Design review of a minibinder against the ribonuclease P protein component

The binder covers a surface of the ribonuclease P protein component from Chitinophagaceae where the face of a β-sheet meets flanking helices. Aromatic and aliphatic side chains lie across this surface, with lysines and arginines around them. The binder has 75 residues and meets the target mainly through its third and fourth helices. Every structure and effect described here comes from computational prediction, with no experimental confirmation.

Target sequence: MQEAFLLLRQSNTIRQYTYHKKEKLKKRKDIETLFKEGKTFGAYPLRVYYRVEVPEGNGGIELQAGVSVSKKYFKRAVDRNRIKRLLREGYRLQKGGLVLALQTKGVTVHLFIIFTGKELPSFEEVKTKLKTVLQRLEKEICTT

Starting binder sequence: NRKVEELYKAILAAKDSEEDEEKIMEEVEKFSKEERRELLVMLMEYMMYYGDGEVGEVLENVFMELLEEYEEENQ

The predicted pose of the binder on its target:
Amino acid sequence: MQEAFLLLRQSNTIRQYTYHKKEKLKKRKDIETLFKEGKTFGAYPLRVYYRVEVPEGNGGIELQAGVSVSKKYFKRAVDRNRIKRLLREGYRLQKGGLVLALQTKGVTVHLFIIFTGKELPSFEEVKTKLKTVLQRLEKEICTT
Amino acid sequence: NRKVEELYKAILAAKDSEEDEEKIMEEVEKFSKEERRELLVMLMEYMMYYGDGEVGEVLENVFMELLEEYEEENQ
């Protein structure tokens, strides 16, 4: 939880303090491109949306991540919140390699991880799949 | 679109309650598909760039509903 807060705040702080109506419009277009042209992949029970960009000037946070749970199979908020906590913890413990790769390449990644599974996962299942997701992103960043 | 921006602001201000979520979803159902997509983009932008890492349940639930609808329509 707190690490995700810090990452989001650092990015928002840096970008908001530059004078940038044009940059806000660019960000919205990039998000629409994300939905239409799909930097996305599946690693069941996770679905991942991501975008890689080269920061301008003294760019902010190198890695931003959000998590969510589909309501399709989990009608109770307590179950969705439990899954989100598992995702955040698994991400926190394993993001180090991806952070290093982003820093080496000088890029920023915006990441959005969605749990689409039908059953409550164990933490080990979440941790294993997040490792796969993060390693795949590392490979994609290093080959570009 | 002013109608989308007004609902977006209402979502940001909403309490984490089923009543607030239901009222907001009723308004979303009145939106065209284009308006729903505009709202989806605004909610994702908020979650990625402006949230302090703890978004309200109403915002997240509306976002997930719109995202799932978008994915079903664009298979």

Each mutant is compared with the reference, the best design up to that point, which is initially the starting binder. All edits are in the binder, and target residues are identified as such.

Mutant 1. The edits are E21Q/Y50W. E21, in helix 2, forms a salt bridge with target K71, and Y50, in helix 3, grazes target K24. Predicted binding is essentially unchanged, and the reference stays. In a shifted pose, Q21 has no lasting contact and W50 rests on target Q16. Binder Y49 loses its hydrogen bond to target R51, while binder E5 gains a salt bridge with target R28. The gains and losses may simply cancel.

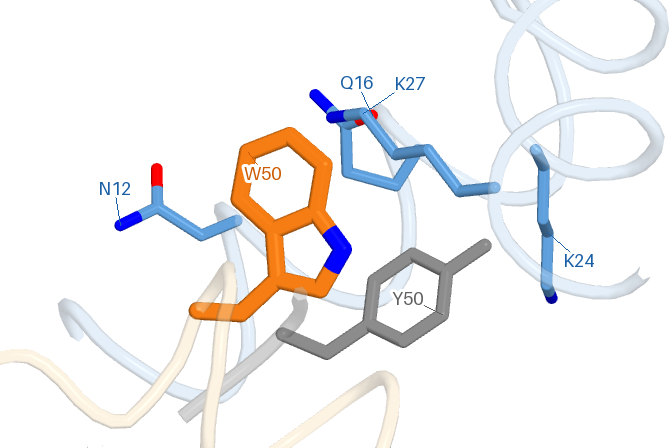
Y50W is shown with target Q16, K24 and K27, with the old side chain in gray, the new one in orange and target residues in blue. Throughout, dashed lines are the polar contacts of just the one model drawn; the text follows the consensus of the predictions, so the two can differ.

Mutant 2. The edit is N61D, in helix 4, where the asparagine lies against target K71. It is predicted to be tolerated, with no real gain, and is not kept. D61 preserves the packing and adds a salt bridge to the same lysine. An exposed ion pair may do little more than repay the cost of shedding water.

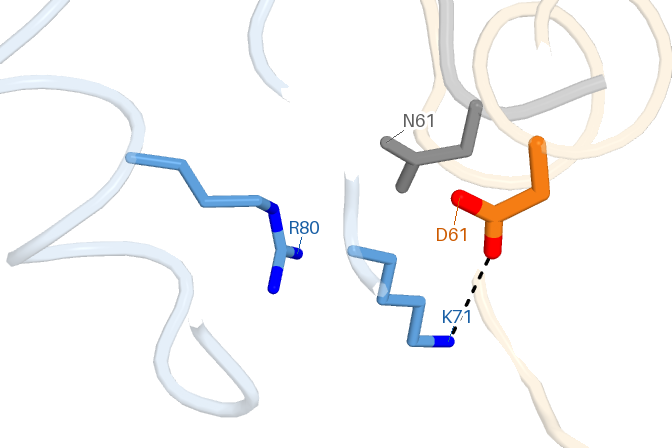
N61D is shown with target K71 and R80.

Mutant 3. The edits are E60I/M64H/E71V, all in helix 4. E60 hydrogen-bonds to target S68 and pairs with target K84, M64 lies on target S70 and I114, and E71 bonds to target R47 and Y49. The mutant underperforms in silico and is dropped. Its placement is too uncertain for new contacts to be read. Removing two acids that face basic residues is a plausible cause, though the histidine may also contribute.

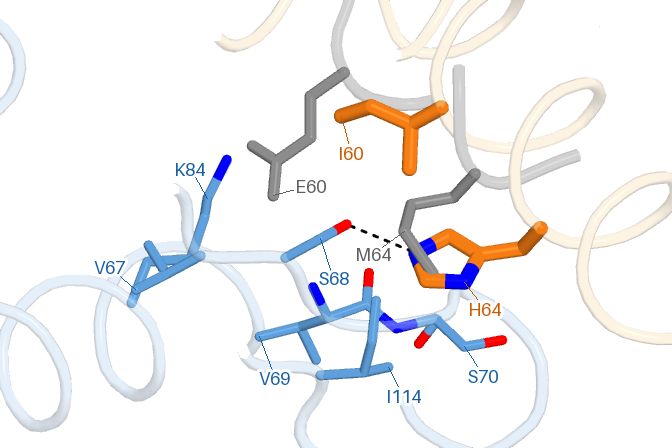
M64H and E60I are shown with target S68, V69, S70, K84 and I114.

Mutant 4. The edits are E45D/Y50F/N61F. E45, in helix 3, lies on target R28 and I31 and forms a salt bridge with that arginine. Y50 brushes target K24, and N61 touches target K71. By the model, this mutant is about as likely to bind as the reference, which stands. The pose moves, with D45 now pairing with target R51, F50 finding no regular partner and F61 resting on target K71. Trading one arginine for another may leave the balance even.

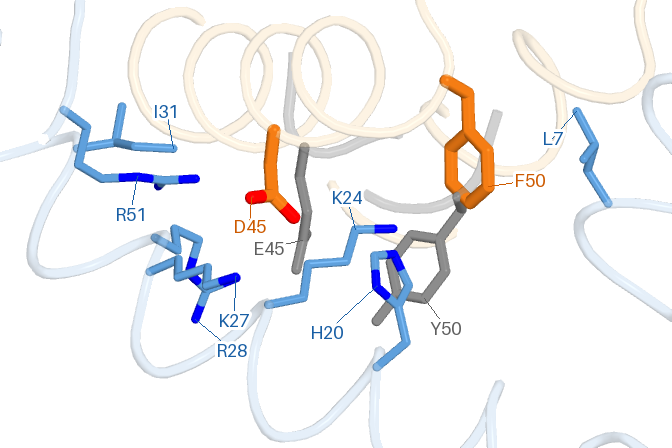
E45D and Y50F are shown with target K24, R28, I31 and R51.

Mutant 5. The edits are R37F/Y49F/E65D. R37 in helix 3 and E65 in helix 4 have no consistent target contact. Binder Y49, in helix 3, lies on target K27 and H110 and hydrogen-bonds to target R51 and H110. Predicted affinity increases greatly, and this mutant becomes the reference. In an adjusted pose, F37 covers target F35 and K36, F49 sits against target K27, I31 and Q64, and binder M48 also reaches target I31. D65 has no steady partner. More nonpolar burial along helix 3 is the likely reason, but this mutant cannot divide the credit among its edits.

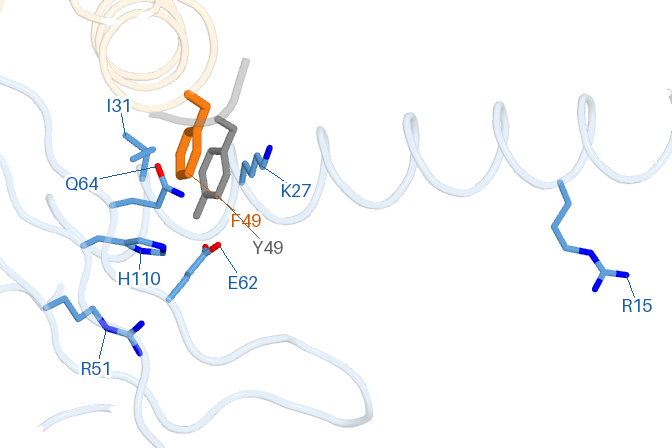
Y49F is shown with target K27, I31, R51, Q64 and H110.

Mutant 6. The edits are E45D/M47L/Y70W. E45 pairs with target R28, and M47, also in helix 3, lies on target F112. Y70, in helix 4, rests on target F35 and hydrogen-bonds to its backbone. Predicted binding is reduced, so the edits are discarded. L47 and W70 keep their aromatic partners, but the backbone bond disappears and D45 only skims the target. As the pose shifts, binder F49 leaves target I31 and Q64. Since the aspartate was tolerated in mutant 4, the lost backbone bond and looser packing are likelier causes.

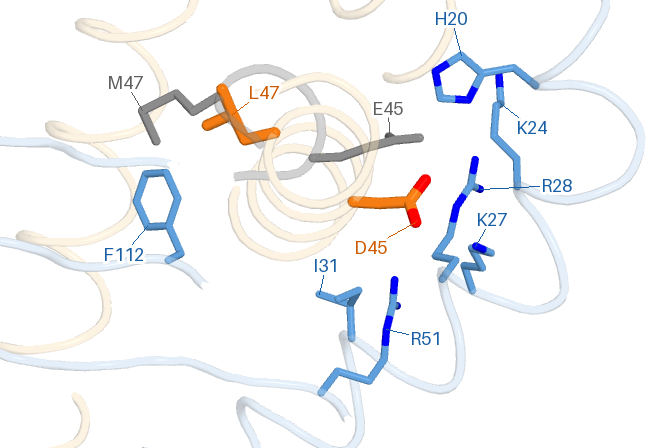
E45D and M47L are shown with target R28, I31 and F112.

Mutant 7. The edits are F37W/F49Y/E60S. F37 covers target F35 and K36, and F49 contacts target K27, I31 and Q64. E60 bonds to target S68, K84 and the backbone of V69. The combination is predicted to be strongly damaging and is not kept. W37 lies on target E32 and F35, while binder Y49 returns to target H110 and gives up target I31 and Q64. S60 retains only the bond to target S68. Neutral serine cannot replace a salt bridge, and that loss may compound the altered packing at position 49.

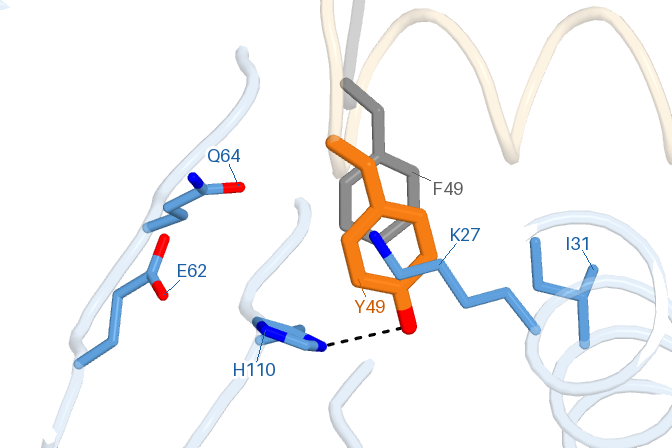
F49Y is shown with target K27, I31, Q64 and H110.

Mutant 8. The edits are F63Y/E71D, both in helix 4. F63 rests on target F112, and E71 forms a salt bridge with target R47 and a hydrogen bond with target Y49. The model finds this mutant far less likely to bind, and the reference holds. No reliable pose emerges. The added hydroxyl may suit a nonpolar contact poorly, or the shorter acid may fall short of its partners, but the two possibilities cannot be separated.

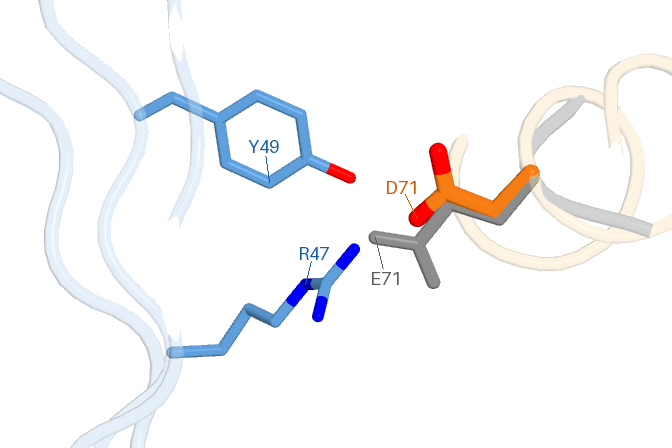
E71D is shown with target R47 and Y49, with the mutant superposed on the reference pose.

Mutant 9. The edits are K9Q/E57N. K9, in helix 1, makes no regular contact, while E57, in helix 4, forms a salt bridge with target R80. The mutant outperforms in silico and takes over as the reference. Q9 remains without a partner, and N57 lies against target A77. Elsewhere, binder D65 pairs with target K71 and binder E45 reaches target K27. Helix 4 may seat better, or removing a lysine may help near a basic surface, but neither edit is tested alone.

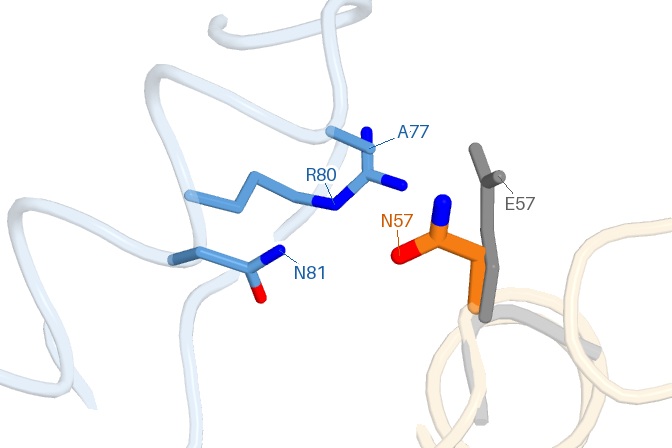
E57N is shown with target A77, R80 and N81.

Mutant 10. The edits are E45Q/F49V. E45 lies along target K27 and R28, pairing with the arginine, and F49 sits on target K27, I31 and Q64. Predicted affinity decreases sharply, and both edits are dropped. Q45 still engages the target, hydrogen-bonding to its R28 and K24 backbone and touching its I31, but V49 has no steady contact. Valine is probably too short to fill the ring's place, and its β-branching is also unfavorable in a helix.

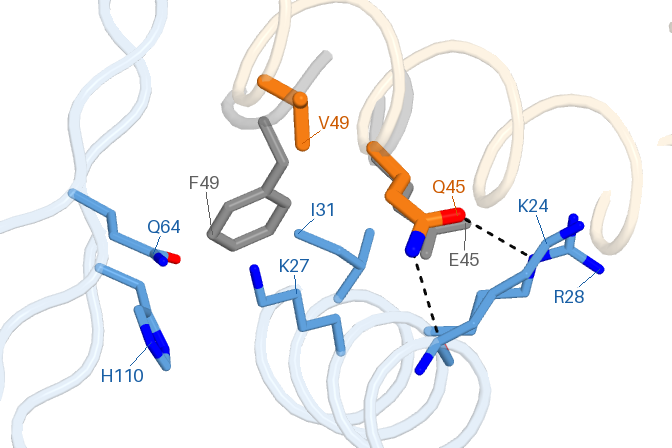
E45Q and F49V are shown with target K24, K27, R28, I31 and Q64.

Mutant 11. The edits are N61Q/L67Y, both in helix 4. N61 touches target K71 and hydrogen-bonds to target R80, while L67 lies against target F35 and Y49. Predicted binding is greatly reduced, leaving the reference in place. The model cannot settle on a pose. Position 61 accepted aspartate and phenylalanine on the starting binder, so suspicion falls on the tyrosine, which may be too bulky beside the target's rings.

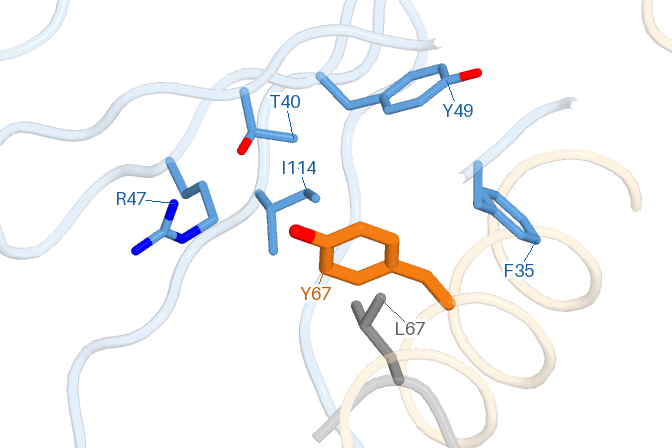
L67Y is shown with target F35, R47, Y49 and I114.

Mutant 12. The edit is M48I, in helix 3, where methionine reaches target I31, Q64, H110 and F112. By the model, the mutant is less likely to bind, and it is set aside. I48 holds on to target Q64 and F112 but loses the rest. The long, flexible methionine appears to span the gap between the target's helix and sheet better than a branched side chain of similar volume.

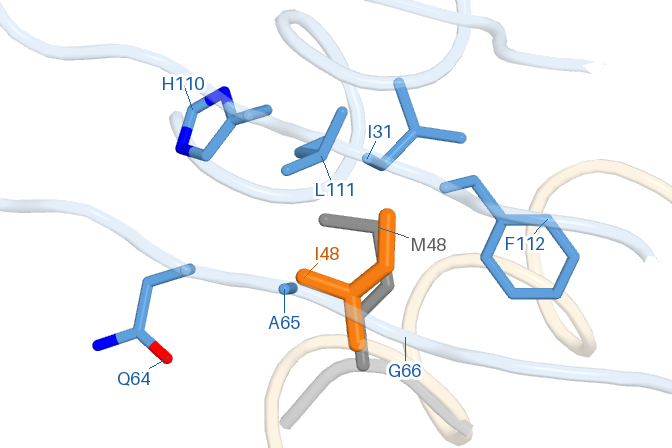
M48I is shown with target I31, Q64, H110 and F112.

Mutant 13. The edit is E71K, at the glutamate that bonds to target R47 and Y49. It is predicted to be highly damaging and is not carried forward. Binder K71 still hydrogen-bonds to target Y49, but the salt bridge is gone. Binder L67 also loses target Y49, and the backbone of binder G53 loses its bond to target R88. Placing a positive charge beside the arginine probably unsettles the wider interface, consistent with the poor predictions for the mutants carrying valine or aspartate here.

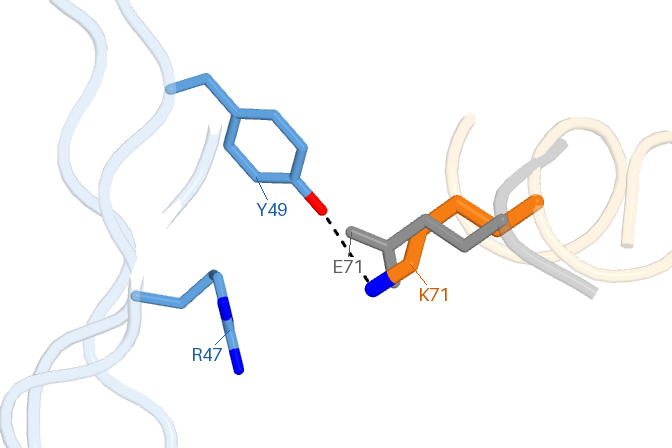
E71K is shown with target R47 and Y49.

Mutant 14. The edit is Y50E, where the tyrosine only skims target K24 and K27. Predicted binding is improved, and the mutant becomes the reference. E50 forms a salt bridge with target K24, while binder E5 pairs with target R28 and binder E45 gains target I31. An acid seems to use this lysine-rich edge better than a loosely placed ring, which fits the absence of any gain in the tryptophan and phenylalanine mutants.

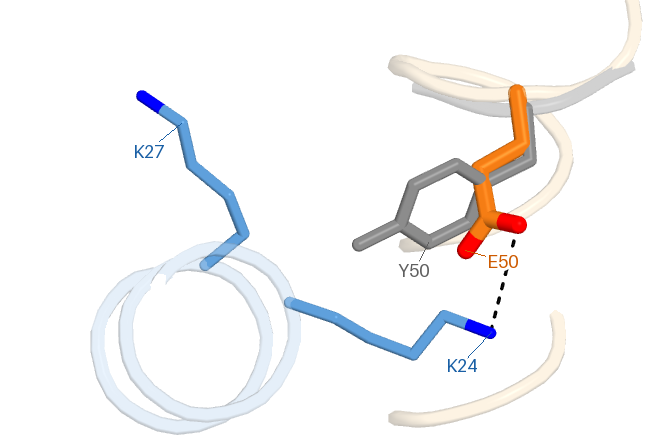
Y50E is shown with target K24 and K27.

Mutant 15. The edit is F31Y, at a binder loop residue with no steady target contact. The mutant performs on a par with the reference in silico and is not adopted. Y31 likewise stays clear of the target, which probably explains the result. A hydrogen bond appears between binder E68 and target S70, without evident benefit.

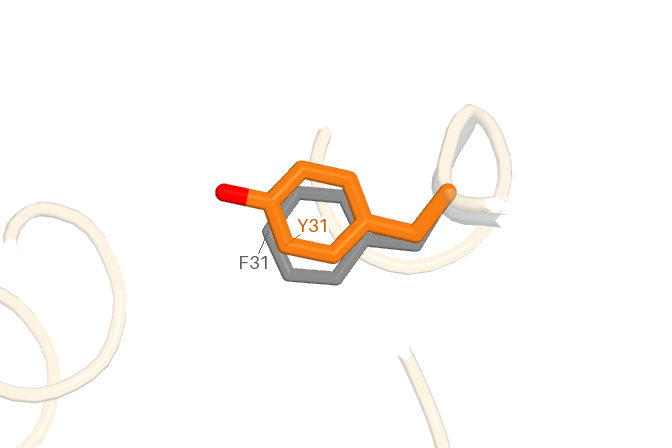
F31Y is shown with no target residue close enough to draw.

Mutant 16. The edit is E45A. In the current reference, E45 lies against target K27, R28 and I31 without a salt bridge. Predicted affinity holds level, and the glutamate is retained. A45 still touches target R28 and I31. The useful packing seems to lie close to the binder's backbone, and the charge may be dispensable now that binder E5 pairs with the arginine.

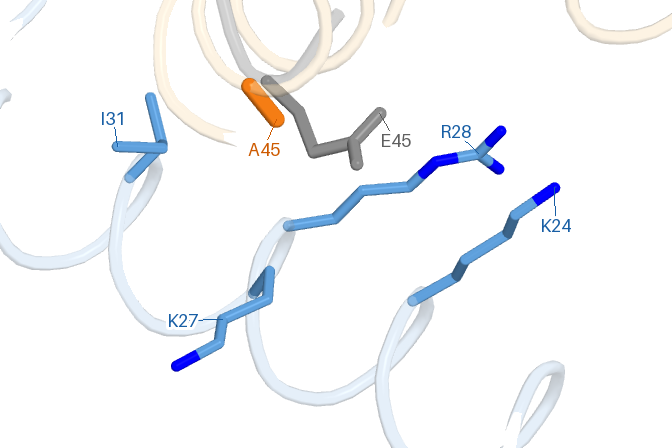
E45A is shown with target K27, R28 and I31.

Mutant 17. The edit is E54D, in the loop between helices 3 and 4, where the glutamate has no lasting target partner. The change is predicted to be neutral, and the reference stays. D54 has no partner either, so little effect is expected from shortening the side chain while keeping its charge.

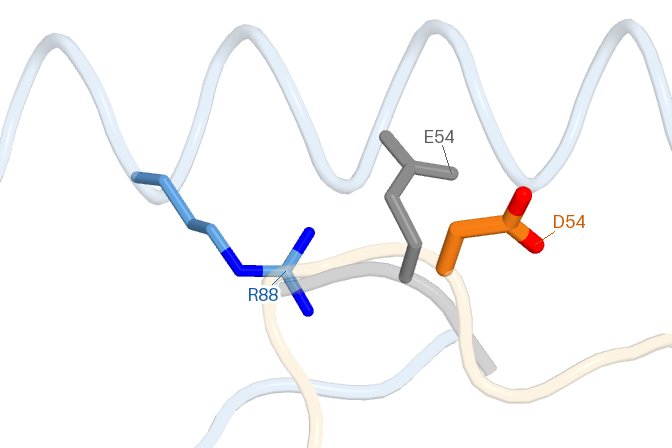
E54D is shown with target R88.

Mutant 18. The edit is F49Y, at the ring that now contacts target K27, I31, Q64 and H110. The mutant underperforms in silico, and phenylalanine is kept. Binder Y49 retains target K27 and Q64 but loses target I31 and H110, and the backbone bond from binder G53 to target R88 disappears. The hydroxyl seems to keep the ring from settling against the isoleucine. Because this edit stands alone, it suggests that Y49F supplied part of the gain in mutant 5.

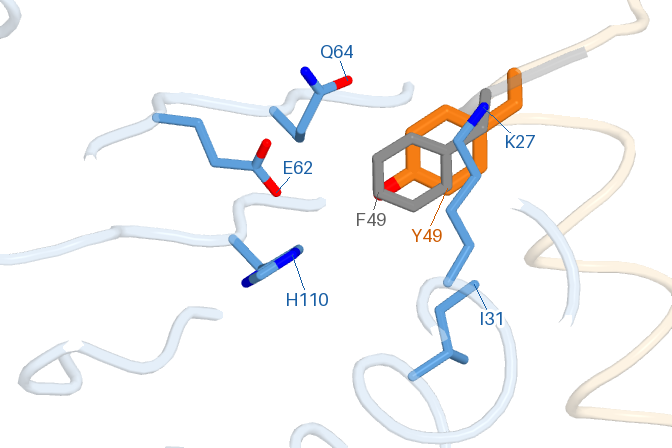
F49Y is shown with target K27, I31, Q64 and H110.

Mutant 19. The edits are M47W/F49Y/E50K. M47 rests on target F112, F49 contacts target K27, I31, Q64 and H110, and E50 pairs with target K24. The model rates this mutant much less likely to bind, and it is dropped. The binder adopts a different pose, with W47 on target Q64, A65 and G66 and no stable contact from binder Y49 or K50. The tyrosine is already unfavorable alone in the predictions, and the added bulk and reversed charge may help displace helix 3.

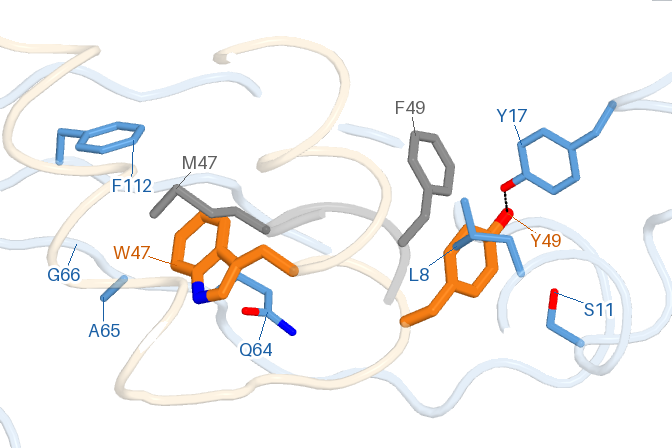
F49Y and M47W are shown with target Q64, A65, G66 and F112, with the reference binder superposed on the mutant's pose.

The best design overall is mutant 14, which carries K9Q/R37F/Y49F/Y50E/E57N/E65D. It has a confidently modelled interface and is predicted to be far more likely to bind than the starting binder.

Final binder sequence: NRKVEELYQAILAAKDSEEDEEKIMEEVEKFSKEERFELLVMLMEYMMFEGDGEVGNVLENVFMDLLEEYEEENQ

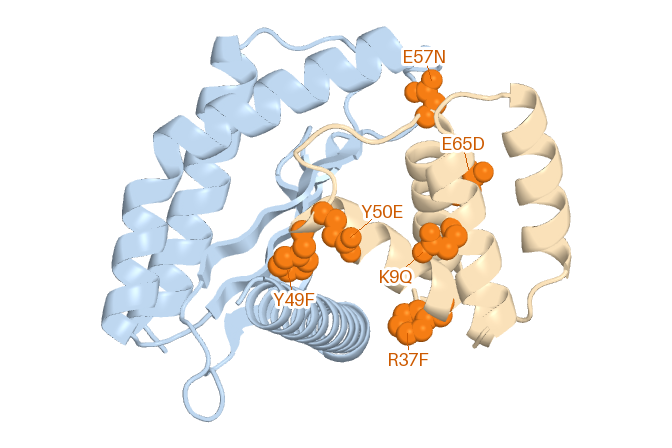
The final complex is shown with the target in pale blue, the binder in pale orange and side chains that differ from the start as orange spheres.

The predictions favor a binder that covers target I31, F35 and F112 with well-fitted nonpolar side chains. On helix 3, single edits support flexible methionine at 48 and phenylalanine at 49. F37 over target F35 and L67 against target F35 and Y49 also look useful, though they were changed only alongside other edits. Binder L40, V41, M44, M47, F63 and M64 complete the packing, and Y70 adds a hydrogen bond to the backbone of target F35.

Around this patch, the predictions favor acids at particular sites. The evidence is clearest for binder E71 facing target R47 and binder E50 facing target K24, and less direct for binder E60 at target S68 and K84. A salt bridge is no guarantee of a gain, since N61D adds one to no effect and the improved mutant 9 gives one up. Position 45 accepts alanine, and positions 31 and 54 accept conservative edits.

The predictions argue against lysine at 71, isoleucine at 48 and tyrosine at 49. With less certainty, they also disfavor a small side chain at 49, larger rings at 47 or 67, a shorter acid at 71, lysine at 50 and loss of the acid at 60.